# Nanobody binding to a Pseudomonadota protein-tyrosine-phosphatase

The starting design is a 119-residue nanobody that sits against a protein-tyrosine-phosphatase from Pseudomonadota, mainly through CDR2 and CDR3. None of these binders has been made or assayed; all structures and outcomes are computed.

Target sequence, possibly a single domain: MHTHPSDLLSLAAPAGGLILTPCPGSKELDTENALKQLKAAGASAVITLMPEAEMASNAVTDLPTLCAQNGLQWFHLPIEDDHAPAEDFAASWQAQRVAVHRLLDAGKRIAVHCKGGSGRTGLMAAQILVERGYTKEDALAAVKALRPKALSLAAHQDYLARLPVAA

Starting design: EVQLQESGGGLVQAGGSLRLSCAASGRTSSIKFMGWFRQAPGKEREFVAEIYVSGGRPYYADSVKGRFTISRDNAKNTVYLQMNSLKPEDTAVYYCAADDSLPKRNYYWGQGTQVTVSS

Folding the sequences together gives this model.
């Protein structure tokens, strides 16, 4: 049986989570079958961290359509590969962060991907954990347990260090 | 490696209050979450409340929100469950739980303490 790889990062109760995964369609399965497997793993939504040009280069510009057809809410939060999140990410996150946290508060799982499912994916996961009250140390440890190479880029480390700590 | 000892259970009339305690021992520095689950006869064990030990907000099952409060004494590695406005449906064995794993959850369990709420 062919599978799209993913790993669950479980949150505190209520039982929600972040499913860390590479770009749907980038492995053994085509894009839609990868999305179906993510939904079967419990995903209610997908966060795509690839900018539009990168989506085009990887032939996944149909992600919003395929997500809608498969009952998955789609969030686009672009981060340039090998860079820290920039102003476009900040604006997109400001617009969408309440909806993302509401899904997690409701115990839902959200699939988070970039191209490889490690660097930018791990950074986004760490940011969500910090916003949910985890210490930066615990957020880093949880992400690295699933993605050992995440948060190795200095720009990502600096970005995480500057995040406000939730009270 | 983590041992949990509950206390404070008993018989109480509906509308009354009870306070449960759970002391953790062993490798307590690795604990990330502590909380309470309960199990009524013939039912599955269900989540009641949980707290992140590094100072995060507590979480509650919908059935107990506003009536139960979880708190932690970090110096004693002890969590408490204050149960107010108790109802007969709160009758169950209450289990203390600790979880030392991130990102995957792996619970250690106490032996349980009986709470019985009479009508």

Numbering runs sequentially along each chain, without an antibody scheme. In CDR2, binder Tyr52 hydrogen-bonds to target Thr135 and Asp138, while binder Lys32 in CDR1 forms a salt bridge with that aspartate. CDR3 lies across the target's Leu9–Ser10 strand and the helix carrying Ala142, Ala145 and Leu146. Each round makes replacements in the binder and is compared with the reference, the best design so far.

Round 1. With glycine in place of Phe33 (CDR1) and leucine in place of Tyr59 (CDR2), predicted affinity is severely compromised. The original rings pack on target Ala12, with Phe33 also touching Tyr134 and Tyr59 touching Ala13. The variant has no reliable pose, perhaps because too much aromatic surface is removed.

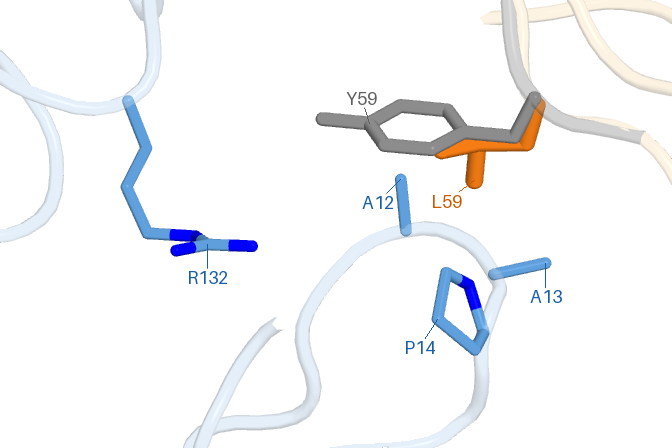
Leucine in place of Tyr59, overlaid on the earlier pose near target Ala12, Ala13 and Arg132, with old side chains gray, new ones orange and target residues blue. The close-ups each come from a single predicted structure, whose polar contacts are dashed; only those that persist from model to model count as bonds in the text.

Round 2. After arginine goes in place of both Ser54 and Gly55 in CDR2, the binder shows a large predicted gain. The old residues make little or no contact. Arg54 forms salt bridges with target Glu137 and Asp138, Arg55 hydrogen-bonds to the Gly133 and Ala166 backbone, and both pack on Thr135. Binder Arg57 also reaches target Gly133 and Ala167. Long cationic side chains appear to suit these acids and backbone carbonyls. The variant becomes the reference.

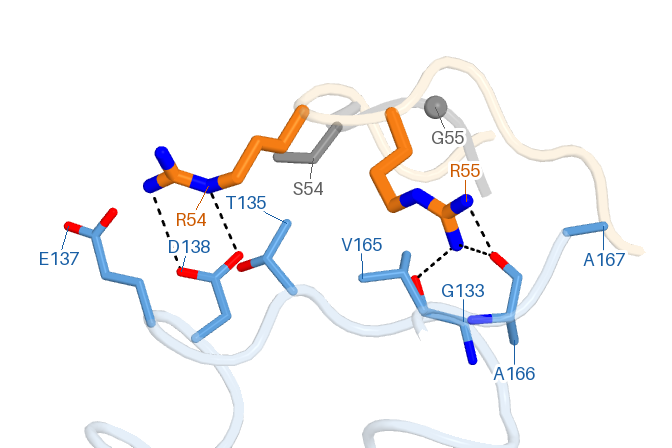
Arginines in place of Ser54 and Gly55, beside target Gly133, Thr135, Glu137, Asp138 and Ala166.

Round 3. With asparagine in place of Gly56 (CDR2) and isoleucine in place of Pro103 (CDR3), the binder is expected to outbind the reference. Position 56 has no stable contact either way. Ile103 keeps the backbone hydrogen bond to target Ser10 and the packing on Ala142, Ala145 and Leu146, though the Leu9 contact and binder Lys32's salt bridge disappear. The contacts do not explain the gain. Both replacements carry forward.

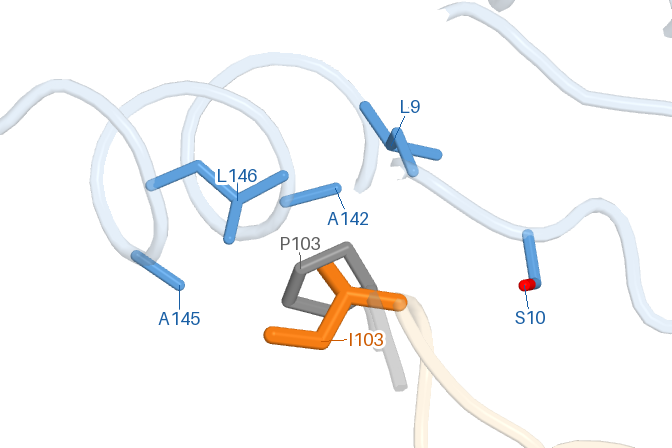
Isoleucine in place of Pro103, beside target Leu9, Ser10, Ala142, Ala145 and Leu146.

Round 4. With tryptophan in place of Arg57 and isoleucine in place of Tyr59, modelled binding falls far below the reference. In the reference, both of these CDR2 residues hydrogen-bond to the target Arg132 backbone, and Arg57 also bonds to Ala167. Trp57 only packs on Arg132 and Gly133, and Ile59 grazes Ala12 and Ala13. Packing seems a poor substitute for those bonds.

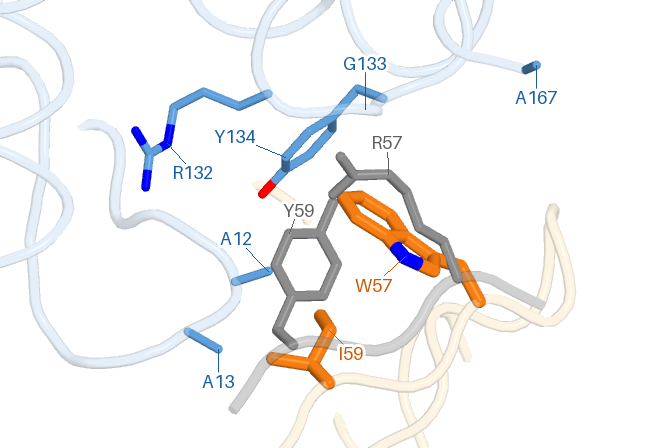
Tryptophan in place of Arg57 and isoleucine in place of Tyr59, near target Ala12, Ala13, Arg132, Gly133 and Ala167.

Round 5. Against the reference, the variant with proline in place of Arg57 and valine in place of Leu102 (CDR3) loses heavily on predicted affinity. No dependable pose emerges. Proline cannot donate the arginine's hydrogen bonds, and valine has less reach than the leucine that rests on target Asp138; either could matter.

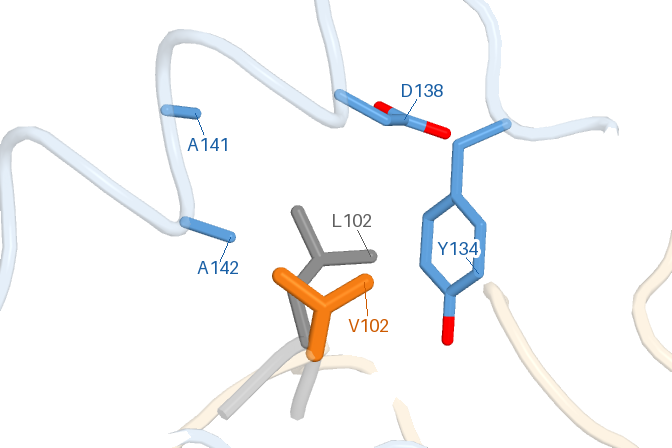
Valine in place of Leu102, near target Tyr134, Asp138, Ala141 and Ala142.

Round 6. For binding, leucine in place of Glu50 (CDR2) with isoleucine in place of Arg105 (CDR3) is predicted to be detrimental. Leu50 packs on target Ala12 and Ala13 but gives up the glutamate's bond to the Ala13 backbone. Ile105 packs along target Ser10 to Ala12, where the arginine makes only glancing contact. Binder Arg57 also loses its bond to target Arg132, so the added packing may not repay the lost hydrogen bonds.

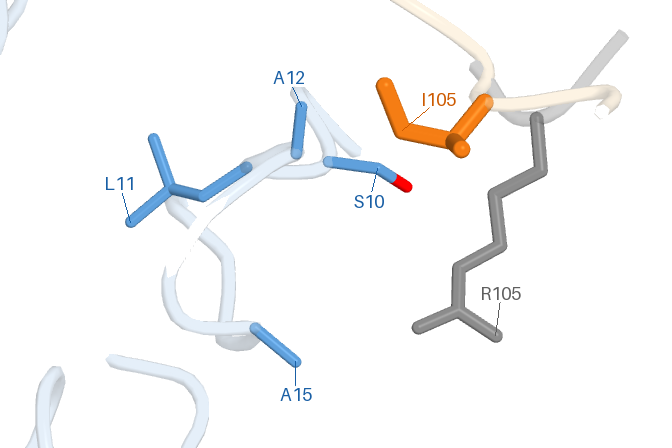
Isoleucine in place of Arg105, beside target Ser10, Leu11, Ala12 and Ala15.

Round 7. With serine in place of Arg54 and phenylalanine in place of Ile103, predicted affinity is essentially unaltered. Ser54 trades two salt bridges for a hydrogen bond to target Asp138. Phe103 keeps the isoleucine's contacts and adds target Leu9. The effects may cancel, or both may be small. The reference stays.

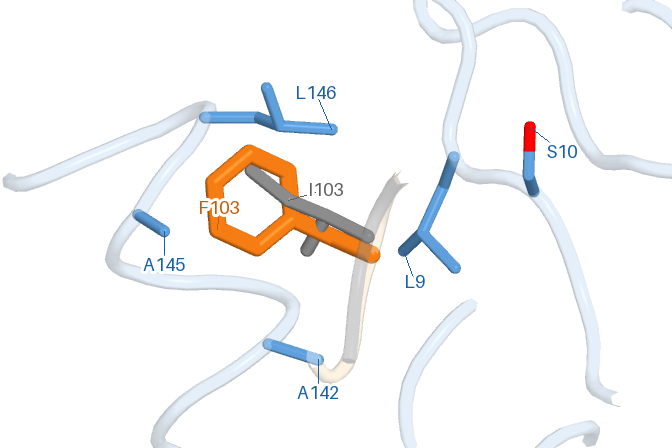
Phenylalanine in place of Ile103, beside target Leu9, Ser10, Ala142, Ala145 and Leu146.

Round 8. After leucine goes in place of Glu50 and serine in place of Tyr52, the binder shows a large predicted loss. Tyr52 lies along target Gly133 to Thr135 and hydrogen-bonds to Thr135 and Asp138; the variant has no credible pose. Since Leu50 still allows a pose in round 6, the missing ring is the likelier cause.

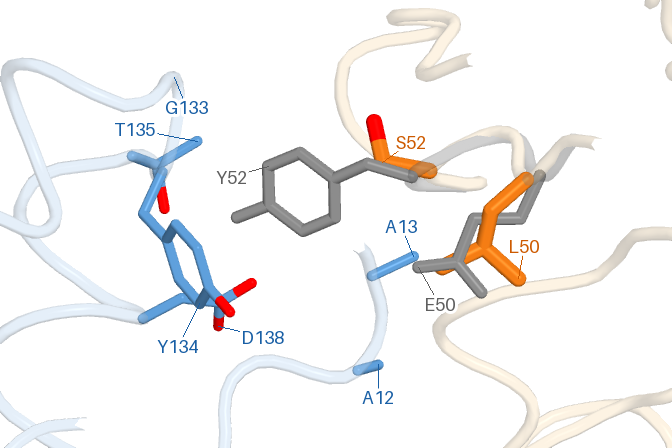
Serine in place of Tyr52 and leucine in place of Glu50, overlaid on the earlier pose near target Ala13, Tyr134, Thr135 and Asp138.

Round 9. With lysine in place of Arg55 and leucine in place of Ile103, the binder is expected to underperform the reference badly. Lys55 retains the arginine's contacts. Leu103 touches only target Leu146, losing Ala142, Ala145 and the Ser10 backbone bond, although neighbouring binder Lys104 picks up target Leu11. Leucine branches farther from the backbone than isoleucine and may fit this surface less well.

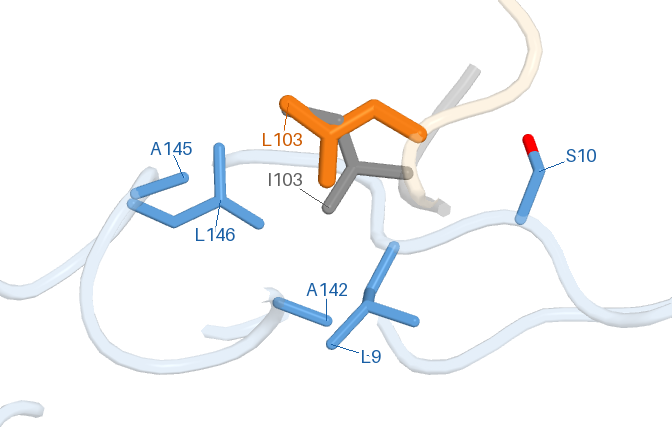
Leucine in place of Ile103, near target Ser10, Ala142, Ala145 and Leu146.

Round 10. With leucine in place of Glu50 and threonine in place of Tyr52, computed binding lags far behind the reference. Again no pose is reliable. Threonine, like serine, has a hydroxyl but is probably too short to reproduce the tyrosine's packing and its bonds to target Thr135 and Asp138.

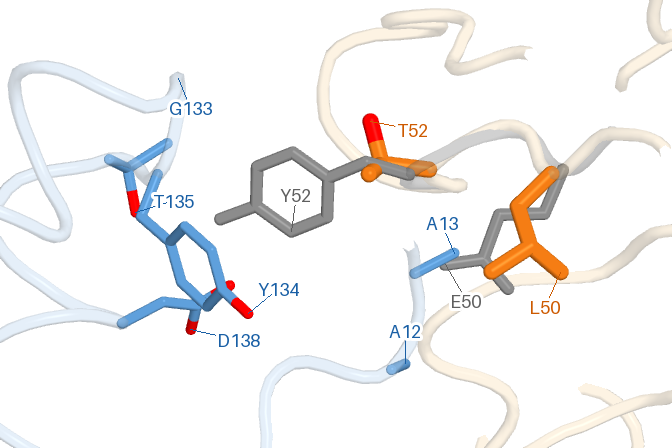
Threonine in place of Tyr52 and leucine in place of Glu50, overlaid on the earlier pose near target Ala13, Tyr134, Thr135 and Asp138.

Round 11. The variant with lysine in place of Arg55 and histidine in place of Tyr59 loses by a wide margin on predicted affinity. Lys55 keeps target Thr135 and Ala166 but drops the Gly133 bond. His59 bonds to the target Ala13 backbone instead of Arg132. Together these changes plausibly loosen the hold on the target's Arg132–Gly133 turn.

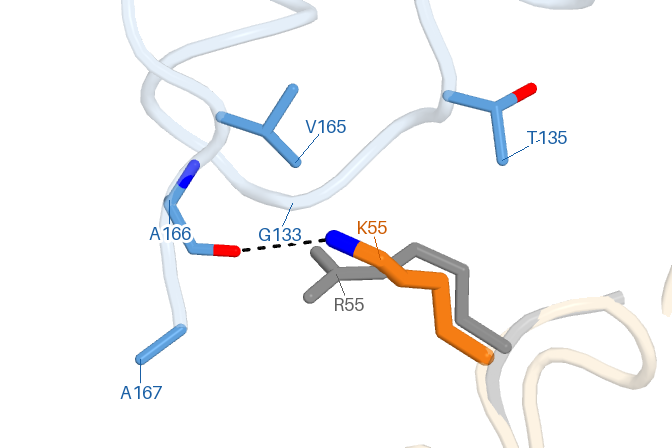
Lysine in place of Arg55, near target Gly133, Thr135 and Ala166.

Round 12. Methionine in place of Arg55 with leucine in place of Ile103 is predicted to be strongly detrimental. Met55 preserves packing on target Thr135 but, lacking a side-chain donor, loses both backbone bonds. Leu103 again retains only target Leu146, which supports a shape mismatch without isolating its cost.

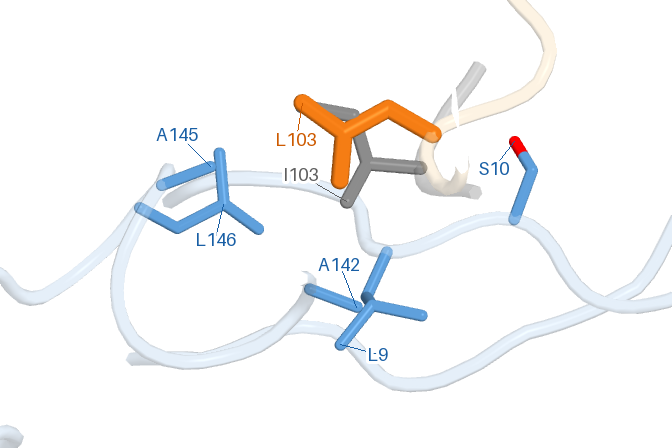
Leucine in place of Ile103, shown with target Leu9, Ser10, Ala142, Ala145 and Leu146.

Round 13. With arginine in place of both Tyr52 and Ile103, predicted affinity drops sharply. No trustworthy pose remains. The pair removes the ring from beside target Tyr134 and puts a charge where isoleucine meets the nonpolar Ala142, Ala145 and Leu146, so both replacements are suspect.

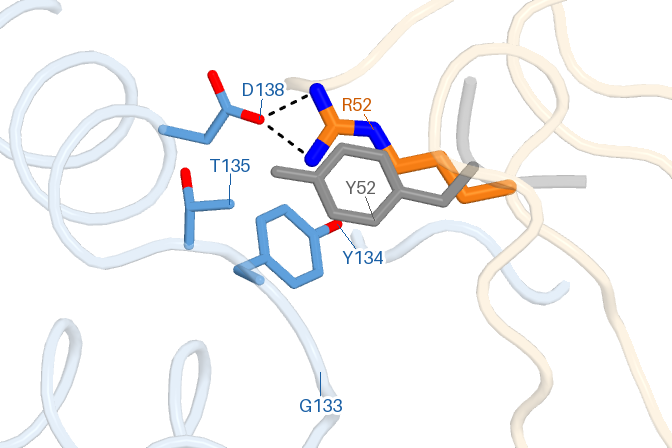
Arginine in place of Tyr52, near target Gly133, Tyr134, Thr135 and Asp138.

Round 14. After arginine goes in place of Tyr52 and tyrosine in place of Lys104 (CDR3), the binder shows a steep predicted loss. Its pose is again uncertain. Lys104 only brushes target Ser10, so suspicion falls on position 52, where a positive charge near target Asp138 apparently cannot stand in for the ring.

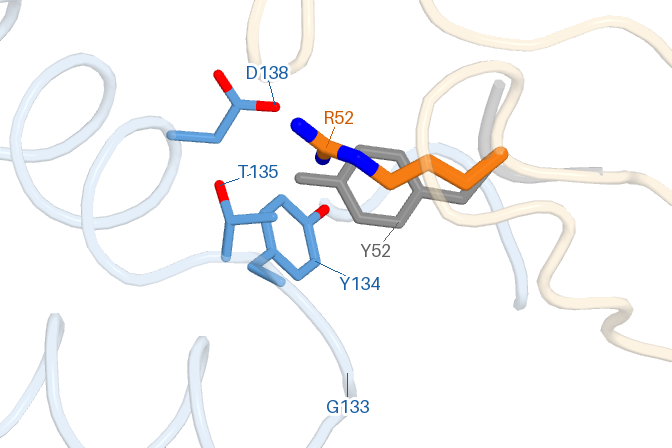
Arginine in place of Tyr52, overlaid on the earlier pose beside target Gly133, Tyr134, Thr135 and Asp138.

Round 15. With lysine in place of Arg57 and histidine in place of Tyr107 (CDR3), the binder is expected to trail the reference by far. Lys57 keeps target Gly133 and Ala167 but loses the Arg132 bond, and binder Tyr52 loses a bond to target Thr135. Arginine's broader guanidinium may bridge separate carbonyls better. Position 107 makes no lasting contact, though an indirect effect is possible.

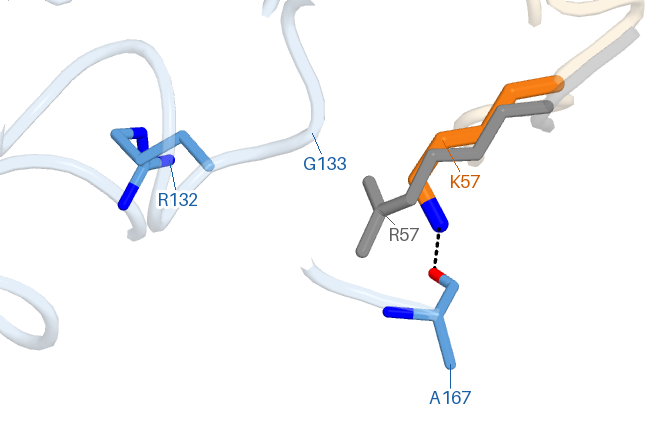
Lysine in place of Arg57, near target Arg132, Gly133 and Ala167.

Round 16. With asparagine in place of Arg55 and alanine in place of Leu102, modelled binding falls well short of the reference, a large loss. Asn55 retains only the target Gly133 bond, and binder Arg57 lets go of target Ala167. Ala102 leaves target Asp138 for Tyr134 and the Ser10 backbone. The shorter side chains seem to release the target's C-terminus and reposition CDR3.

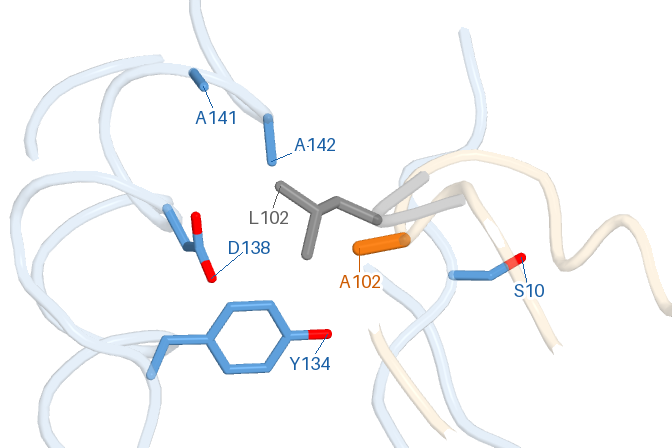
Alanine in place of Leu102, near target Ser10, Tyr134, Asp138 and Ala142.

Round 17. Against the reference, the variant with asparagine in place of Asp99 and arginine in place of Lys104, both in CDR3, wins on predicted affinity. Position 99 stays off the interface, position 104 still only grazes target Ser10, and binder Arg54 stops packing on target Asp138. The contacts leave the gain unexplained. Both replacements are kept.

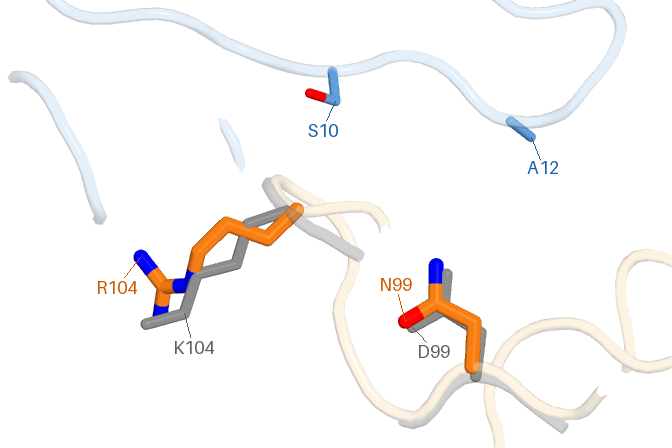
Arginine in place of Lys104 and asparagine in place of Asp99, with target Ser10 and Ala12.

The round 17 variant is the best overall, with a confidently modelled interface and much stronger predicted binding than the start. It carries Arg54, Arg55, Asn56, Asn99, Ile103 and Arg104.

Final design: EVQLQESGGGLVQAGGSLRLSCAASGRTSSIKFMGWFRQAPGKEREFVAEIYVRRNRPYYADSVKGRFTISRDNAKNTVYLQMNSLKPEDTAVYYCAANDSLIRRNYYWGQGTQVTVSS

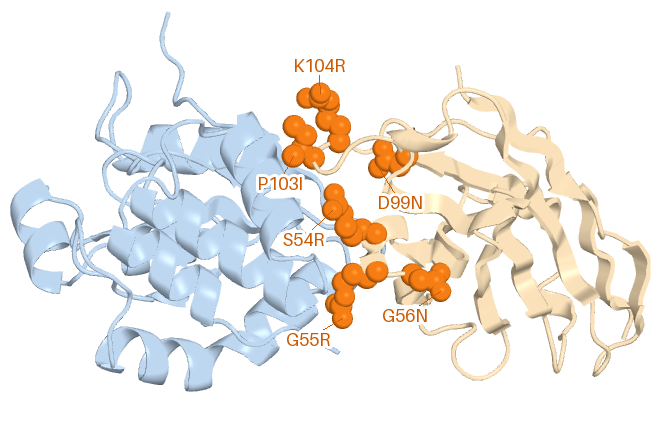
The final complex, with the target pale blue, the binder pale orange and side chains that differ from the start as orange spheres.

## What the target wants

Because replacements come in pairs, preferences at single positions are inferences. The predictions favor tyrosine at binder position 52, against target Gly133 to Asp138, surrounded by hydrogen-bond donors with long reach. Binder Arg55, Arg57 and Tyr59 fill that role, engaging the target backbone at Arg132, Gly133, Ala166 and Ala167. Binder Arg54 suits target Glu137 and Asp138 but appears more dispensable.

At binder position 103, the predictions favor a hydrophobe that covers target Ala142, Ala145 and Leu146 while keeping the Ser10 backbone bond: isoleucine, or possibly phenylalanine. They also favor retaining binder Phe33 and Glu50 against the target's Ala12–Ala13 loop, and binder Leu102 against the helix.

The changes to avoid, on these predictions, are removing the ring at binder position 52, using leucine or arginine at 103, swapping arginine for even lysine at 55 or 57, and trading hydrogen bonds to the target backbone for nonpolar packing.